The starting design is a nanobody modelled against a Tenascin-R-like protein from oysters (Ostreidae), possibly a single domain of it.

Target sequence: MSCGGDNVLDPSVSQSVSQPVSQPVSLDNIRLLVMNGYTILRVELEDGSESAYAEYSSFSIADENDKYRIHVSGYAGTAGDSISITSRYNNNDAQFSTFDHDNDASSTTNNAATWRGAWWYRDGHTSNLNGEYGNNNHGQGINWYTFKGYTCSLSGARMMLRMP

Starting nanobody: QVQLVESGGGLVQPGGSLRLSCAASGFTFTIRLSNWYRQVPGQGLEWVTSIDSDDFKSYADSVKGRFTVSRDNPKSTVSLQMNSLKPEDTGVYYCMALISDYSSERHWGQGTQVTVSS

Every structure and outcome here comes from computation, not experiment. Numbering is sequential along each chain rather than by an antibody scheme.

The binder's R32 and L33 (CDR1) and D52 (CDR2) gather around target Y145, in a short helix whose F147 and K148 meet the binder's R106 (CDR3). Binder F56 and S58 (CDR2) rest on target I85, and framework W47 lies across target Y75, T78, G80 and D81. Each step makes replacements in the best binder so far, called the reference.

Step 1 combines S58L and I99L. S58 touches target I85 and hydrogen-bonds to the D81 backbone, while I99 (CDR3) has no steady partner. Predicted binding is stronger, and the variant becomes the reference. The pose shifts: L58 lies against target I85 and Y145, and binder R32 switches its hydrogen bonding from Y145 to T151. Leucine plausibly suits this nonpolar patch, though neither replacement is tested alone.

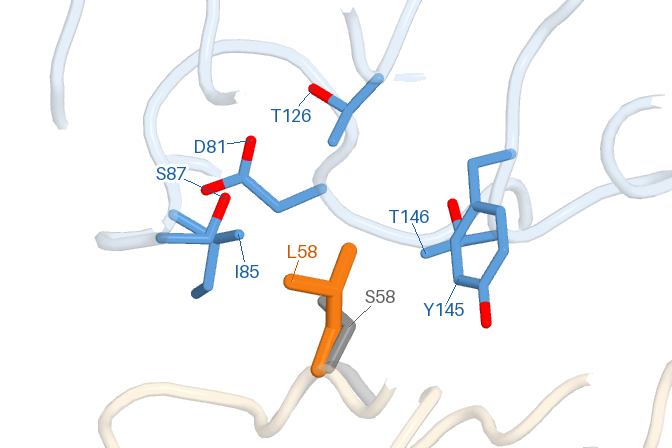
S58L near target D81, I85 and Y145, with the old binder laid onto the new pose (old side chain gray, new orange, target blue). These views use one predicted model apiece and draw its polar contacts as dashes; some don't hold up in repeat predictions, and the text doesn't count them.

Step 2 introduces R32P and L33V. R32 hydrogen-bonds to target T151, and L33 rests on Y145 and K148. The variant ranks far lower, with no reliable placement on the target. Proline cannot reproduce arginine's hydrogen bonds and may distort CDR1, while valine has less reach than leucine.

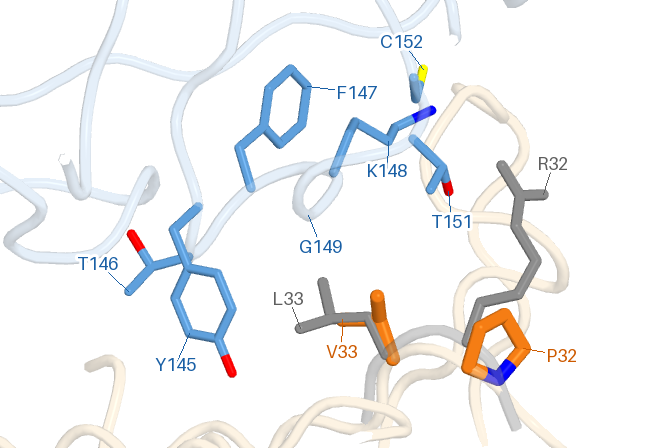
R32P and L33V laid onto the earlier pose, beside target Y145, K148 and T151.

Step 3 makes S50M and K57R in CDR2. Both original residues graze target Y145, and S50 also T146. Predicted affinity decreases sharply, and the binding position becomes uncertain. Larger side chains might crowd the helix, but no contacts are available to confirm this.

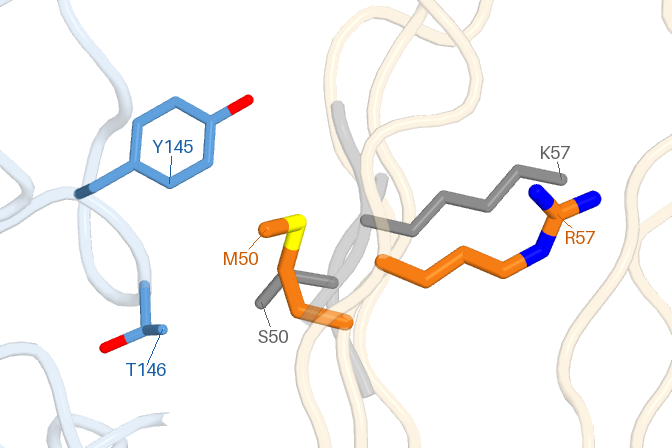
S50M and K57R with target Y145 and T146.

Step 4 pairs L33H with D52A. L33 contacts target Y145 and K148, while D52 lies against Y145 and bonds to it through its own backbone. The pair is predicted to destabilize the complex greatly. Those contacts nevertheless survive, and H33 adds target G149 and a hydrogen bond to the Y145 backbone, although binder W47 loses D81. The contacts explain little, but a more polar residue at 33 or the missing carboxylate could be costly.

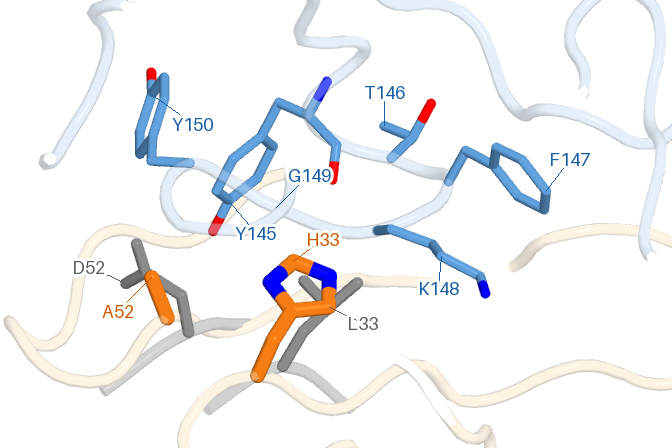
L33H and D52A beside target Y145, K148 and G149.

Step 5 tests L33F and R106P. L33 sits on target Y145 and K148, and R106 touches F147 and K148 while forming a salt bridge with E50. Predicted binding is about the same, so the reference stays. F33 spreads across target Y145 through G149, P106 touches E50 without a salt bridge, and binder W108 gains a hydrogen bond to E50. Binder S104 loses its bonds to target C3 and D47. Gains and losses may cancel.

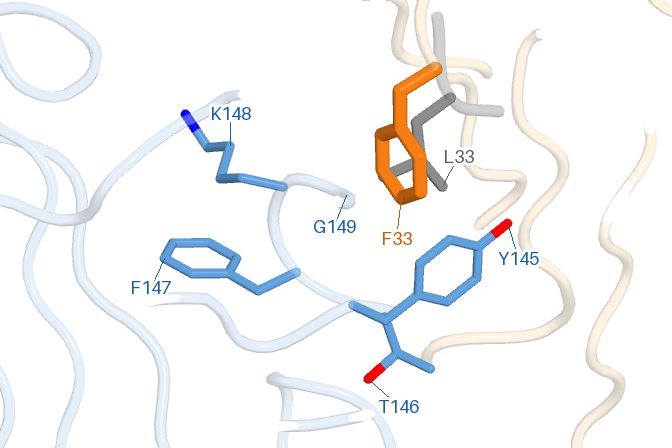
L33F with target Y145 through G149.

Step 6 brings L33R and F56L. L33 meets target Y145 and K148, and F56 nestles among S87, Y89, T126, Y145 and Y150. Predicted binding is much weaker, and no dependable pose emerges. Arginine could be repelled by target K148, and leucine may fill the aromatic site less well.

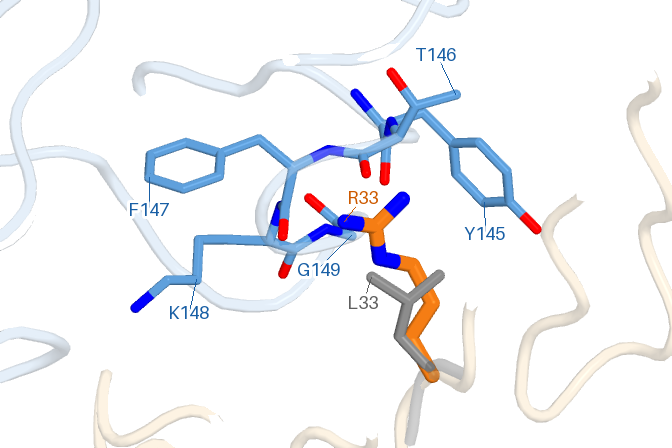
L33R laid onto the earlier pose, near target Y145 and K148.

Step 7 makes L58A and E105K. L58 contacts target I85 and Y145, while E105 (CDR3) only brushes E50. The ranking is essentially unchanged, and the reference is retained. A58 keeps only I85, and K105 grazes E50 and K148. Elsewhere, binder W47 and K64 gain contacts while F56 and S104 lose some. Either a small nonpolar residue suffices at 58, or the other changes compensate.

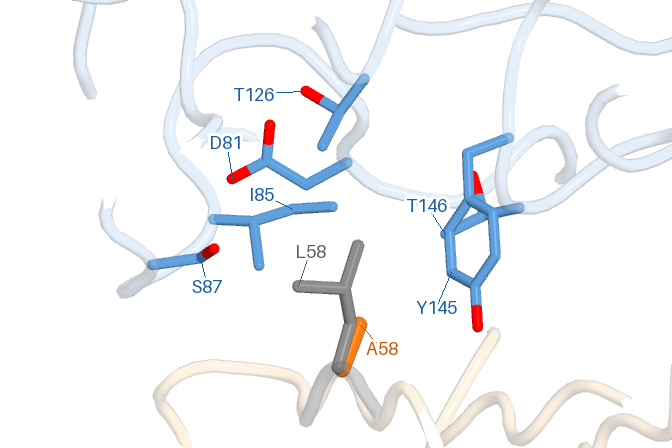
L58A near target I85 and Y145.

Step 8 combines I51R and F56V in CDR2. I51 skims target Y145, whereas F56 occupies the site lined by Y89, Y145 and Y150. A large decrease in predicted affinity follows. R51 remains marginal, and V56 keeps Y89 and Y145 but loses S87, T126 and Y150. Valine is probably too small, though the arginine may also contribute.

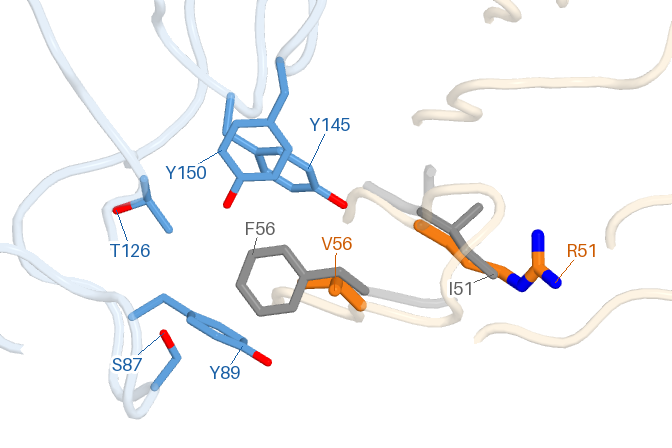
I51R and F56V with target Y89, Y145 and Y150.

Step 9 applies F56G and Y59H. F56 lies among the same target tyrosines, its backbone bonded to Y145, and Y59 (CDR2) lightly touches I85. This design ranks far lower. G56 retains only a glancing contact with Y145, while H59 sits much as tyrosine does. Emptying the aromatic site is the likelier cause.

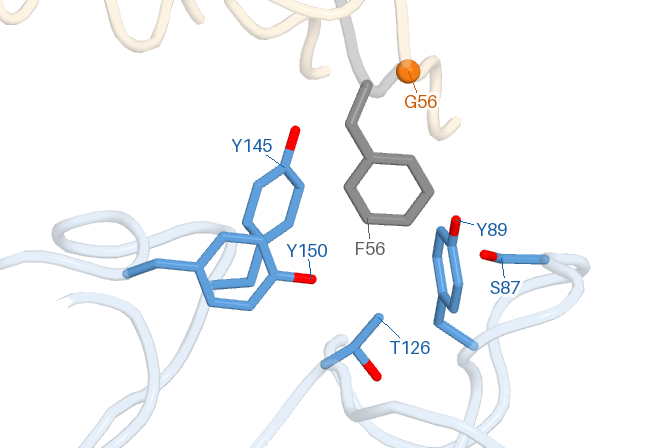
F56G among target S87, Y89, T126, Y145 and Y150.

Step 10 introduces Y59Q and Y102D. Y59 grazes target I85, and Y102 (CDR3) has no lasting contact. The pair is predicted to stabilize the complex, and both replacements enter the reference. Q59 still grazes I85, D102 just reaches target M1, and binder S104 loses its bond to the C3 backbone. These contacts do not explain the gain.

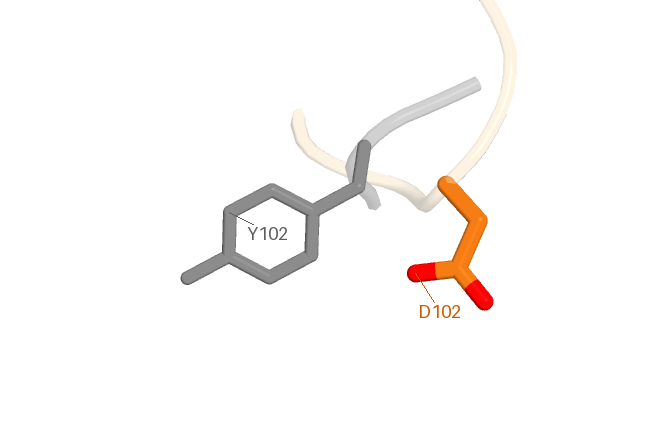
Y102D, with no target residue near enough to draw.

Step 11 makes S104G and E105K in CDR3. S104 touches target C3, hydrogen-bonds to D47 and bonds through its backbone to K148, while E105 brushes E50. Predicted affinity increases, making this the new reference. G104 keeps only the backbone bond, K105 lightly meets target S49, E50 and K148, and binder R106 no longer holds its charge close to K148. Glycine may let the loop settle, and lysine may suit the acidic E50, although E105K brings no net gain alongside L58A in step 7.

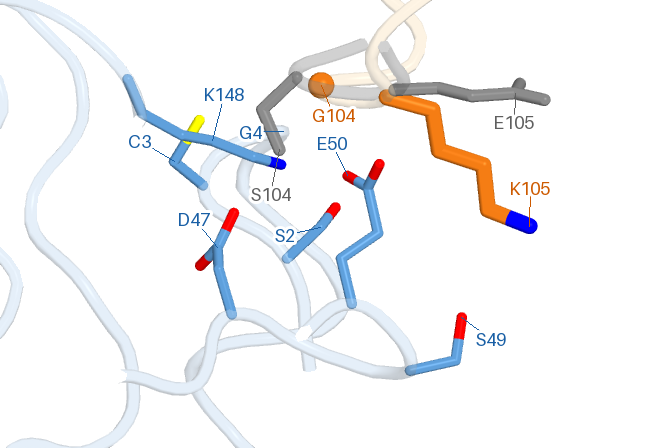
S104G and E105K near target C3, D47, E50 and K148.

Step 12 tests S50D and G104A. S50 now rests against target Y145, and the G104 backbone bonds to K148. Predicted binding is far weaker, with no trustworthy pose. Burying a charge beside Y145 is a plausible cause. Alanine might also constrain the loop, though serine is accommodated there in earlier references.

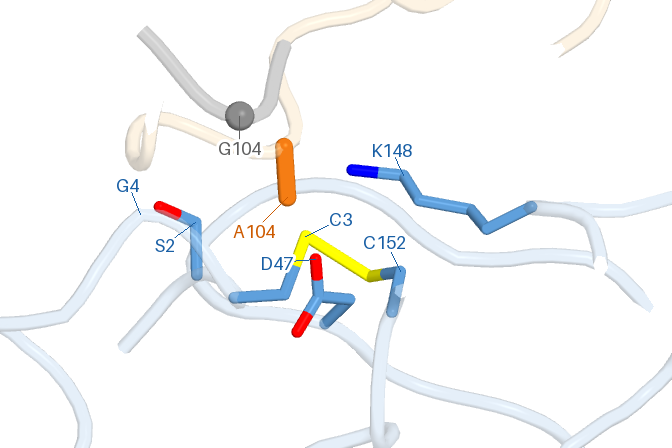
G104A laid onto the earlier pose, near target C3, D47 and K148.

Step 13 pairs R32N with L33V. R32 bonds to the side chain and backbone of target T151, and L33 covers Y145, K148 and G149. The variant ranks lower. N32 loses the bond to the T151 backbone and V33 loses Y145, suggesting that these shorter side chains lack reach.

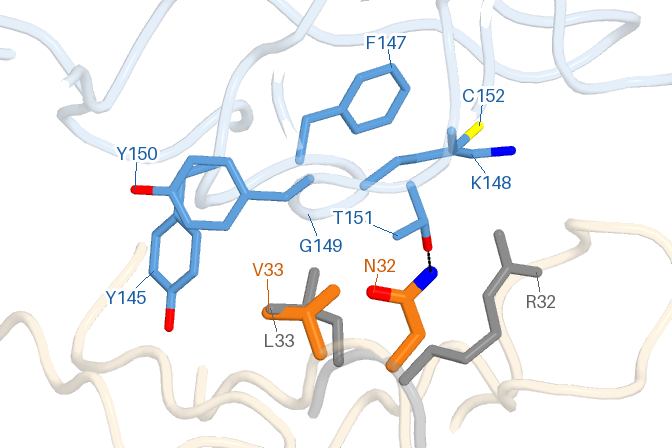
R32N and L33V beside target Y145, K148 and T151.

Step 14 combines R32D and F56L. R32 bonds to target T151, and F56 spans S87, T126 and the neighbouring tyrosines. Predicted affinity decreases. D32 hardly reaches T151, L56 gives up S87 and T126, and binder L33 loses G149. Lost hydrogen bonding and looser packing may both matter.

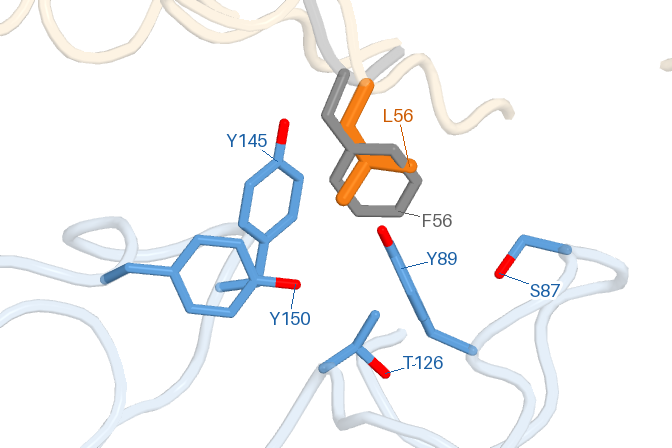
F56L with target S87, Y89, T126, Y145 and Y150.

Step 15 joins F56L with R106Y. F56 fills its tyrosine-lined site, and R106 contacts target F147 and K148 and pairs with the charge of E50. The replacements are predicted to destabilize the complex severely. L56 again loses S87 and T126. Y106 keeps its backbone bond to E50 and adds a bond to the K148 backbone, but forfeits the salt bridge, which may compound the poorer packing at 56.

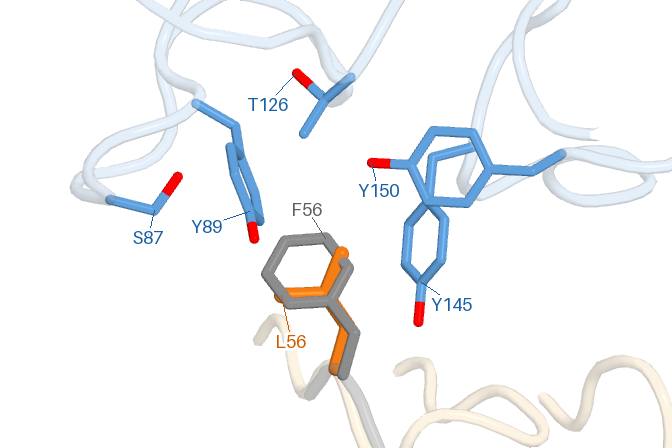
F56L beside target Y89, Y145 and Y150.

The best design is the reference from step 11, carrying S58L, Y59Q, I99L, Y102D, S104G and E105K. It ranks far higher than the start, and its interface is predicted with confidence.

Final nanobody: QVQLVESGGGLVQPGGSLRLSCAASGFTFTIRLSNWYRQVPGQGLEWVTSIDSDDFKLQADSVKGRFTVSRDNPKSTVSLQMNSLKPEDTGVYYCMALLSDDSGKRHWGQGTQVTVSS

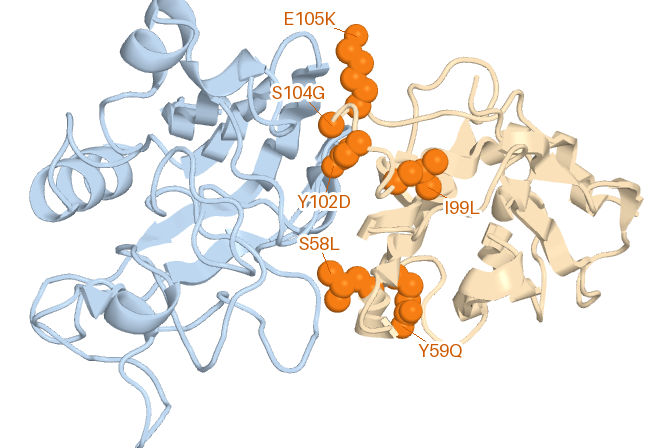
The final complex, with the target pale blue, the binder pale orange and side chains that differ from the start as orange spheres.

The predictions favor a binder that surrounds the target helix from Y145 to K148, although paired replacements leave individual contributions uncertain. On the binder, they favor a large aromatic at 56, a hydrophobic residue of at least leucine's size at 33, and a long hydrogen-bond donor at 32 to reach target T151. A nonpolar residue at 58 suits target I85, with further support from the unvaried binder residues N35, W47 and L98. In CDR3, the preferred combination is G104, K105 and R106 facing target E50 and K148, though losing R106 is tolerated alongside L33F. The predictions argue against shrinking binder residue 32 or 56, placing short or polar residues at 33, and adding bulk or charge at 50.